# Side-chain replacements in a nanobody against an acetyltransferase family protein

The target was an acetyltransferase family protein from Alphaproteobacteria.

Target sequence: MFTAESDNQEILGFVIGKLMPALEVYNPGGLTLMIDDFCVQSENLWQSVGAKLIEETKAAAKARGATQILIVCGAHDHPKRKFLSEQNLQVASEWFVGGIA

Starting nanobody, numbered sequentially along its chain: DVQLVESGGGLVQAGGSLRVSCAASGRTSDIQASGWFRQAPGKEREFVAAINIFLDRIYYADSVKGRFTISRDSAKNTVYLQMNSLKPEDTAVYYCAADSRVAVDLVRNKGFYEYWGQGTQVTVSS

Predicted starting complex, target first:
Amino acid sequence: MFTAESDNQEILGFVIGKLMPALEVYNPGGLTLMIDDFCVQSENLWQSVGAKLIEETKAAAKARGATQILIVCGAHDHPKRKFLSEQNLQVASEWFVGGIA
Amino acid sequence: DVQLVESGGGLVQAGGSLRVSCAASGRTSDIQASGWFRQAPGKEREFVAAINIFLDRIYYADSVKGRFTISRDSAKNTVYLQMNSLKPEDTAVYYCAADSRVAVDLVRNKGFYEYWGQGTQVTVSS
């Protein structure tokens, strides 16, 4: 499906992550694929490109023994948050930031 | 960390063949992607071939497809680039790259890779 053997290097979306040792702070826990970056070129690509990327990533992680996926999503990235919620994923935590005066 | 050392470059006539090698040392069990890039004088470093180890997939630039073959010997921690039917425009310094992160759709991008070798010169004469 997403084979690049014949394609020019047009990047419509990407995933960057790391396989992490078991993370028990979240459910279900276990060997975790931590995804730091998951982006698509424009928001209308979440349901096509985004869906293919997450499916491929989950399948490869499962083959490596992962039982959990953890995806970073910016607080104001509403299209991505909506897409992720439709992927049987739940908000696991939130990060709050502020200046120190 | 990971160290990468290329070898096997040299001078070859057009139509000839050459194999370059990339030996990895250090924390090699962490490598999830390997690739070959090349840089001709006055040009930007460009993608040649890559193995996405996490996805178990291989990629080639259109300009080398059918002529070059990337392969990996995990027992030796070495990645090879077999270059057949060489052309003068293949003349470049060939760089090996590797990364420990999982990626989808980025292994052809030079900016993805953290670890790089010193390069090996390949010169194709007419």
């Amino acid at each position: 499906m997403f084979t690049a053997e014949s394609d020019n290097q047009e990047i419509l979306g990407f995933v960057i992550g790391k396989l992490m040792p078991a993370l028990e702070v979240y459910n279900p826990g276990g060997l975790t694929l931590m995804i730091d970056d998951f982006c698509v070129q424009s928001e209308n690509l979440w349901q096509s490109v985004g869906a293919k990327l997450i499916e491929e990533t989950k399948a490869a992680a499962k083959a490596r023994g992962a039982t959990q996926i953890l995806i970073v999503c910016g607080a104001h990235d509403h299209p991505k948050r909506k897409f992720l919620s439709e992927q049987n994923l739940q908000v696991a935590s939130e990060w709050f930031v502020g200046g120190i005066a | 960390d990971v160290q990468l050392v290329e070898s096997g470059g040299g001078l070859v006539q057009a139509g000839g063949s050459l194999r370059v090698s990339c030996a990895a040392s250090g924390r090699t069990s962490d490598i999830q992607a390997s690739g070959w890039f090349r840089q001709a004088p006055g040009k930007e470093r460009e993608f040649v071939a890559a193995i996405n180890i996490f996805l178990d997939r291989i990629y080639y630039a259109d300009s080398v497809k059918g002529r070059f073959t990337i392969s990996r010997d995990s027992a030796k921690n070495t990645v090879y680039l077999q270059m057949n039917s060489l052309k003068p425009e293949d003349t470049a310094v060939y760089y090996c790259a590797a990364d420990s992160r999982v990626a989808v759709d980025l292994v052809r991008n030079k900016g993805f890779y953290e670890y790089w070798g010193q390069g090996t010169q390949v010169t194709v004469s007419s």

Every structure and outcome here was a computer prediction, and none was measured at the bench.

1. The first candidate carried p.Leu55Gln in the nanobody's CDR2, and it scored level with the starting design. Leu55 had only grazed the target's Glu56, Ala60 and Arg64, and glutamine did the same. Elsewhere, the binder's Phe54 stopped packing against target Arg64, and its Val102 drew away from target Leu33. So light a contact at position 55 apparently left little to choose between a greasy side chain and a polar one. The starting design remained the incumbent.

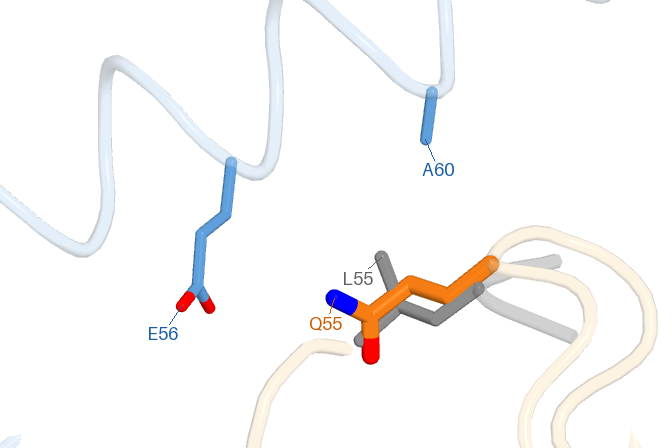
The replacement p.Leu55Gln near target Glu56 and Ala60, with the old side chain in gray, the new one in orange and target residues in blue. The close-ups each come from a single predicted structure, whose polar contacts are dashed; the text goes by what most predictions agree on, which may be fewer bonds.

2. Two replacements came together, p.Gln32Glu in CDR1 and p.Ala103Ser in CDR3, and the pair came out ahead in the prediction. Gln32 had lacked a steady partner, whereas the negatively charged glutamate formed a salt bridge with target Arg64. Ala103 had merely brushed target Val15, and serine hydrogen-bonded to that residue's backbone. The binder's Ile53 and Phe54 gave up their backbone hydrogen bonds to Arg64, and Phe54 also lost its packing there. Neither replacement could be credited alone, and both were carried forward.

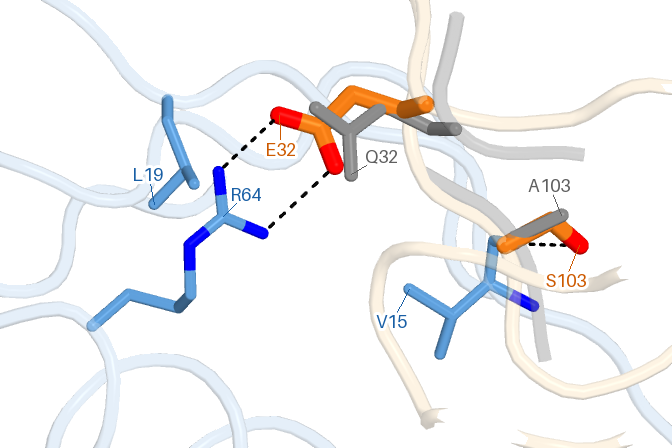
The replacements p.Gln32Glu and p.Ala103Ser, with target Val15, Leu19 and Arg64.

3. With p.Phe112Ile in CDR3, the candidate scored below the incumbent. The phenylalanine ring had rested against target Ile16, a hydrophobic strand residue, but isoleucine made no lasting contact, probably because it lacked the reach. Binder Ser103 also lost its hydrogen bond to target Val15, and binder Asp105 its contact with target Phe14, although binder Val104 gained backbone pairing and packing with Val15. Phe112 was kept.

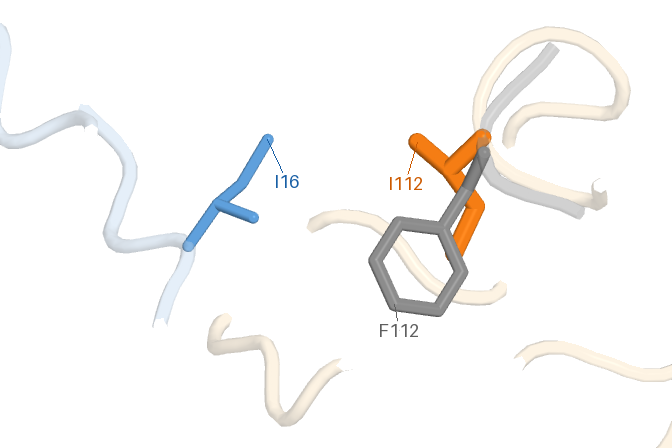
A close view of p.Phe112Ile and target Ile16.

4. The replacement p.Ser103His in CDR3 came out behind in the prediction. Where serine had bonded to the backbone of target Val15, histidine only skimmed Val15 and Ile16. The binder's Val102 gained packing on target Leu33 and its Val104 paired with and packed against Val15, while its Asp105 left target Phe14. The polar ring seemed to give up a hydrogen bond without finding a snug fit of its own, and serine stayed.

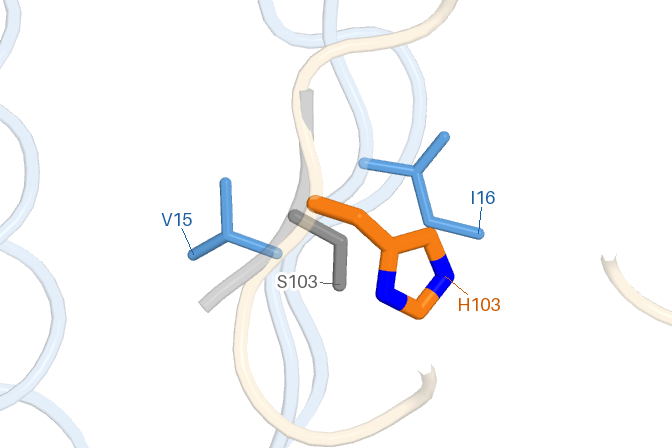
The site of p.Ser103His, beside target Val15 and Ile16.

5. Next came p.Glu32Leu in CDR1, which scored about the same as the incumbent. Leucine could not form the salt bridge and made only glancing contact with target Arg64. However, binder Ile53 recovered its backbone hydrogen bond to that arginine and binder Phe54 packed against it again, while binder Asp105 lost contact with target Phe14. One way of holding Arg64 may have substituted for another. The incumbent retained Glu32.

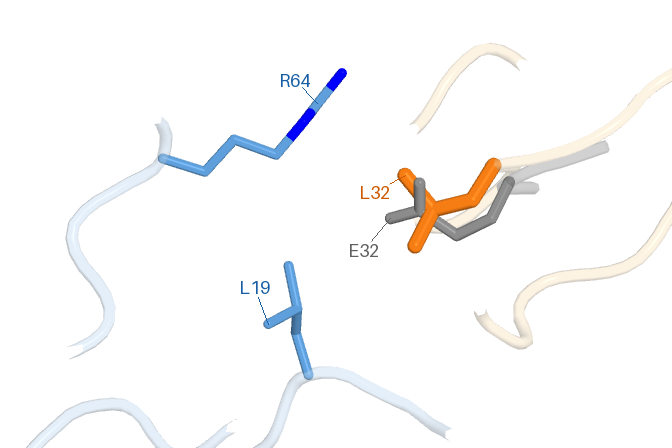
Target Leu19 and Arg64 around the replacement p.Glu32Leu.

6. The candidate bearing p.Ser103Tyr in CDR3 scored below the incumbent. Tyrosine exchanged serine's hydrogen bond to target Val15 for packing against target Ile16. As with histidine, binder Val104 gained backbone pairing and packing with Val15, and binder Asp105 came off target Phe14. A bulky, rigid ring may have been awkward so close to the target strand, even when it found a hydrophobic partner. The replacement was dropped.

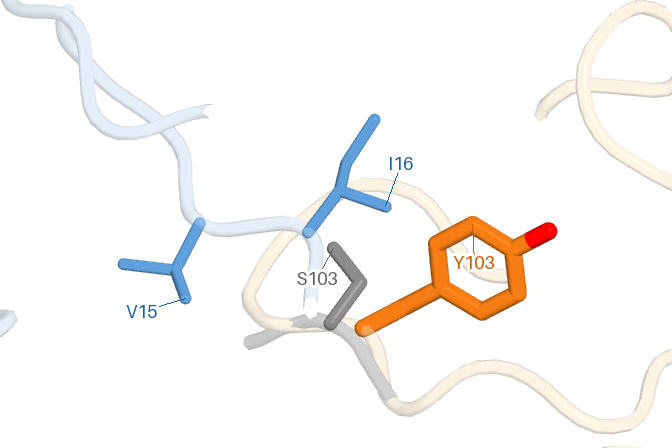
The replacement p.Ser103Tyr, drawn with target Val15 and Ile16.

7. Lengthening an acidic CDR3 side chain through p.Asp105Glu put the candidate ahead in the prediction. Aspartate had lain against target Phe14, and glutamate kept that contact while also reaching Ala4 in a target loop. Because the charge was unchanged, the benefit plausibly came from the reach and flexibility of one extra methylene group. This candidate became the incumbent.

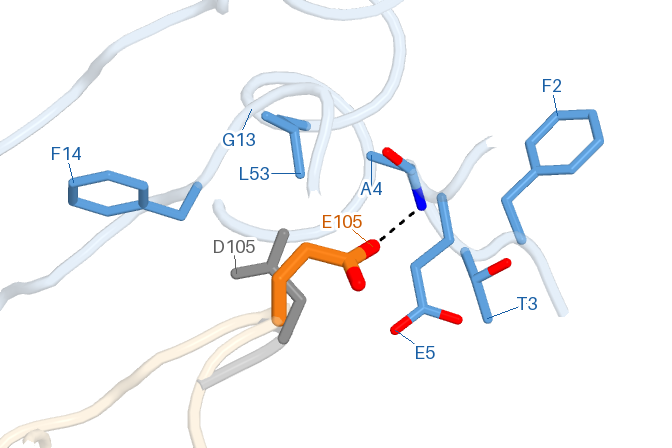
The site of p.Asp105Glu among target residues including Ala4, Phe14 and Leu53.

8. In CDR2, p.Tyr59Ile left the candidate about even with the incumbent. Neither tyrosine nor isoleucine held a consistent contact with the target. Trading an aromatic ring for a smaller branched side chain presumably mattered little because the position took no real part in the interface. Tyr59 stayed in place.

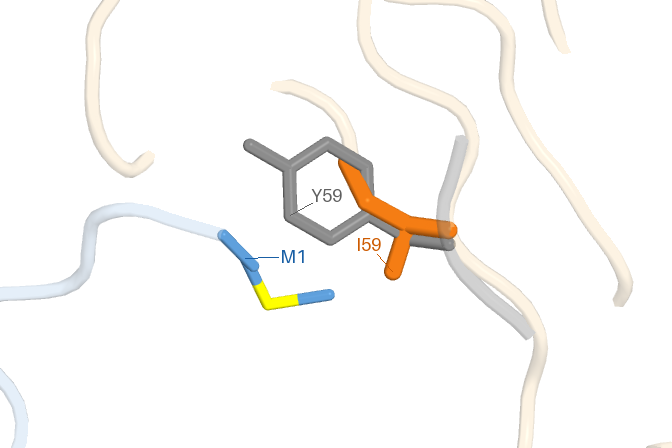
A close view of p.Tyr59Ile and target Met1.

9. Another CDR2 replacement, p.Arg57Ala, scored on a par with the incumbent. Removing arginine abolished a salt bridge to Glu56 on a target helix. In its place, alanine packed against target Phe2, and binder Arg108 gained a hydrogen bond to the backbone of target Ser6. Either the new contacts made up the difference or the salt bridge had contributed little, as is common for ion pairs open to water. Arg57 was retained.

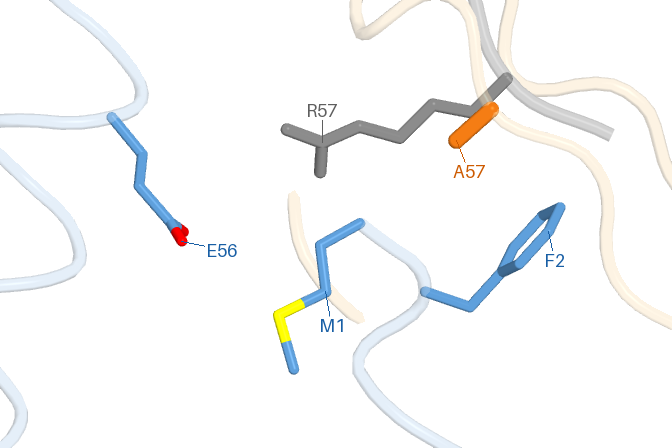
Target Met1, Phe2 and Glu56 around the replacement p.Arg57Ala.

10. With p.Ser100Thr in CDR3, the candidate scored above the incumbent. Serine had hydrogen-bonded to target Lys18 through both its backbone and its side chain, and threonine kept the side-chain bond in this model. Binder Arg27 also came close to Lys18, bringing like charges together. These contacts did not explain the gain, although threonine's branched side chain might have steadied the loop. Thr100 was carried forward.

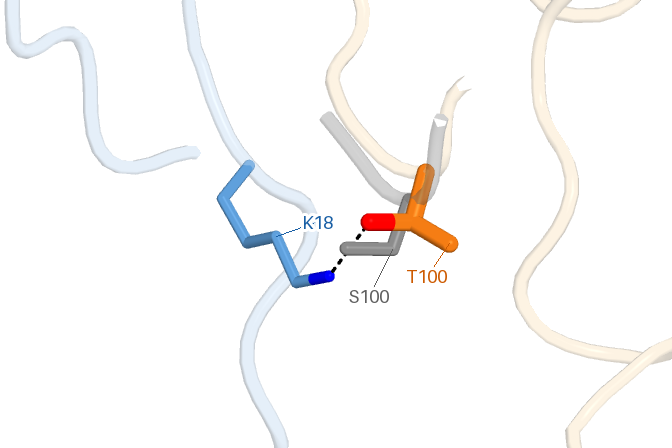
The replacement p.Ser100Thr beside target Lys18.

11. The CDR3 replacement p.Glu105Tyr came out far behind in the prediction. Glutamate had packed against target Phe14, whereas tyrosine settled against the target's Thr3, Ala4 and Leu53, and the nanobody shifted its position on the target. The large ring probably could not be housed where the slimmer acidic side chains had sat, so its new contacts came at the expense of the existing arrangement. The incumbent kept Glu105.

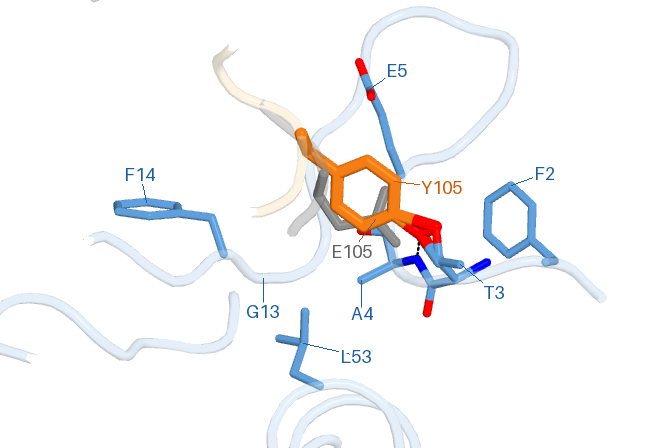
The site of p.Glu105Tyr among target residues including Thr3, Ala4, Phe14 and Leu53.

12. The candidate with p.Ser103Leu in CDR3 scored above the incumbent. Leucine gave up the hydrogen bond to target Val15 and packed against target Ile16. Meanwhile, binder Val104 lost its packing on target Leu53, and binder Glu105 approached the similarly charged target Glu56. Tyrosine had also reached Ile16, in an earlier incumbent, so that contact alone seemed insufficient. Leucine's smaller, more flexible hydrocarbon side chain may have fitted more comfortably. Leu103 was adopted.

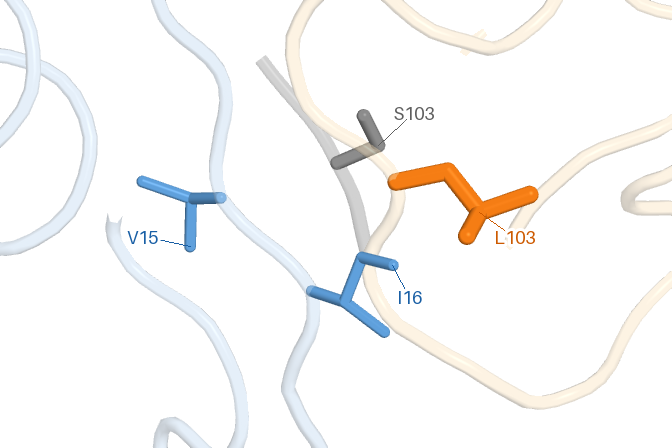
Target Val15 and Ile16 next to the replacement p.Ser103Leu.

13. In CDR1, p.Glu32Trp finished roughly level in the prediction. Tryptophan replaced the salt bridge to target Arg64 with packing against it, a common arrangement for aromatic rings and arginine. The binder's Ile53 and Phe54 regained their backbone hydrogen bonds to Arg64, and Phe54 packed on it while leaving target Thr57. As with leucine at this position, CDR2 appeared to compensate for the missing charge pair. Glu32 remained.

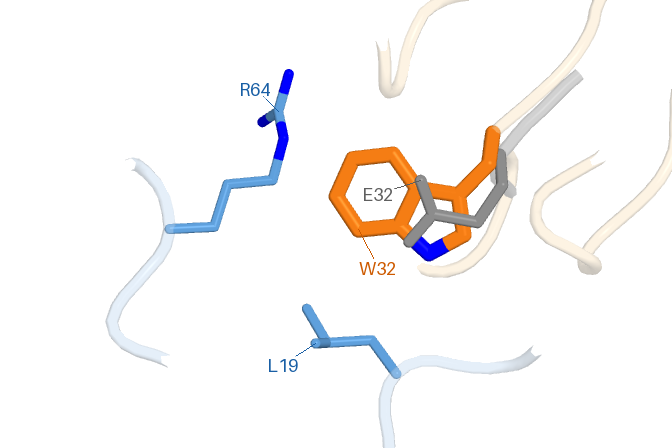
The replacement p.Glu32Trp, drawn with target Leu19 and Arg64.

14. Carrying p.Arg101Met in CDR3, the next candidate scored far below the incumbent. Arginine had packed against target Ile16, but with methionine the nanobody could not be placed reliably on the target, so no new contacts could be read. Methionine can also offer hydrophobic packing, which suggested that arginine's charge, length or hydrogen-bonding tip mattered in a way that the Ile16 contact did not reveal. Arg101 was kept.

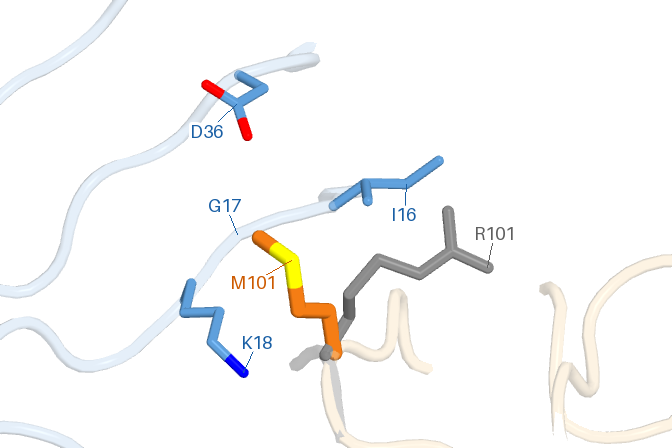
The p.Arg101Met variant laid onto the incumbent's pose, with target Ile16, Gly17, Lys18 and Asp36.

15. Exchanging one isomer for another in CDR3, p.Leu103Ile left the candidate far behind in the prediction. Leucine's packing against target Ile16 disappeared, and isoleucine scarcely reached target Val15. Binder Val104 regained contact with target Leu53, but the framework residue Phe47 lost its contact with target Asp7. With size and hydrophobicity nearly unchanged, shape was the likely cause, since isoleucine branches right beside the backbone and leucine one carbon farther out. Leu103 stayed.

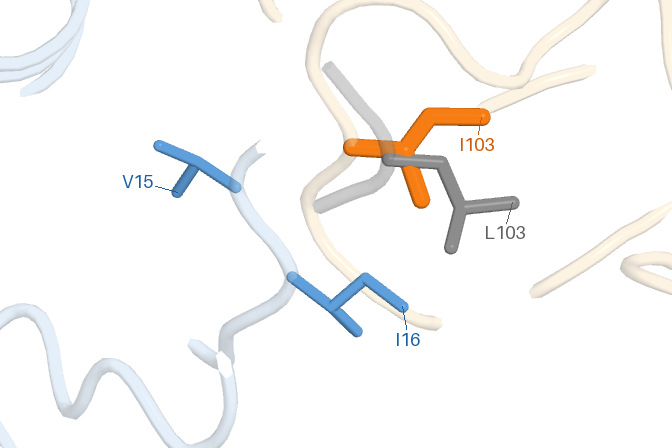
A close view of p.Leu103Ile with target Val15 and Ile16.

16. The replacement p.Val104Ile in CDR3 scored much the same as the incumbent. Both residues made a backbone-to-backbone hydrogen bond with target Val15 and packed against it. Elsewhere, binder Phe54 traded its contact with target Thr57 for one with target Arg64. The added carbon seemed to be tolerated because isoleucine, like valine, suits an extended backbone and preserved the pairing. Val104 was retained.

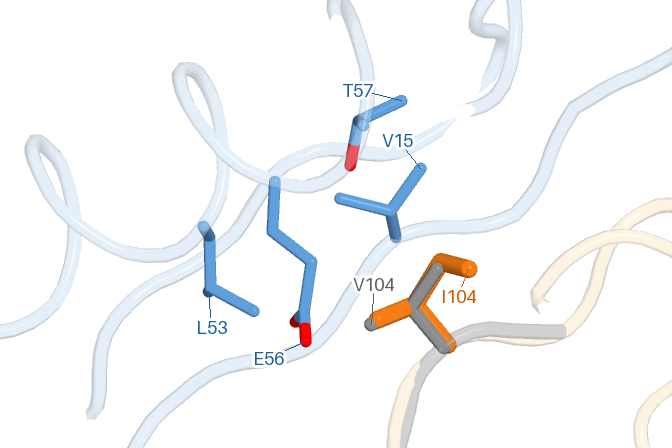
The site of p.Val104Ile, with target Val15, Leu53, Glu56 and Thr57.

The best design overall was candidate 12, which came out far ahead of the starting nanobody in the prediction and had a confidently modelled interface. Relative to the start, it carried p.Gln32Glu, p.Ser100Thr, p.Ala103Leu and p.Asp105Glu, with position 103 having passed through serine on the way.

Final sequence: DVQLVESGGGLVQAGGSLRVSCAASGRTSDIEASGWFRQAPGKEREFVAAINIFLDRIYYADSVKGRFTISRDSAKNTVYLQMNSLKPEDTAVYYCAADTRVLVELVRNKGFYEYWGQGTQVTVSS

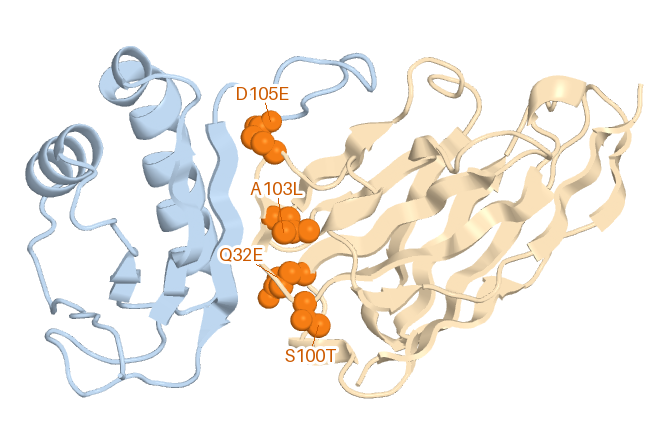
The whole final complex, with the target in pale blue, the binder in pale orange and the side chains that differ from the start as orange spheres.

Taken together, the predictions favored a CDR3 laid along the target strand from Phe14 to Lys18. The binder's Val102 and Val104 paired backbone to backbone with target Gly17 and Val15, and isoleucine served about equally at 104. Target Ile16 was surrounded by the binder's Arg101, Leu103, Leu106 and Phe112, with Leu106 also covering Phe14. At either end of this stretch, threonine was preferred to serine at position 100, beside target Lys18, and glutamate to aspartate at position 105, beside Phe14.

On the helical part of the site, binder Phe54 packed against the target's Thr57, Ala60 and Ala61, as well as the strand residue Leu19. Binder Glu32 paired with target Arg64, but leucine or tryptophan did about as well, with CDR2 engaging the arginine instead. Binder positions 55, 57 and 59 likewise tolerated the replacements tried, so neither salt bridge appeared essential to predicted binding.

The replacements to avoid all lay in CDR3: methionine at 101, isoleucine at 103 and tyrosine at 105 above all, followed by histidine or tyrosine at 103 and isoleucine at 112. What the predictions favored was an intact backbone pairing, flanked by side chains of closely matched shape, with arginine at 101, leucine at 103 and a phenylalanine ring at 112 gathered around target Ile16.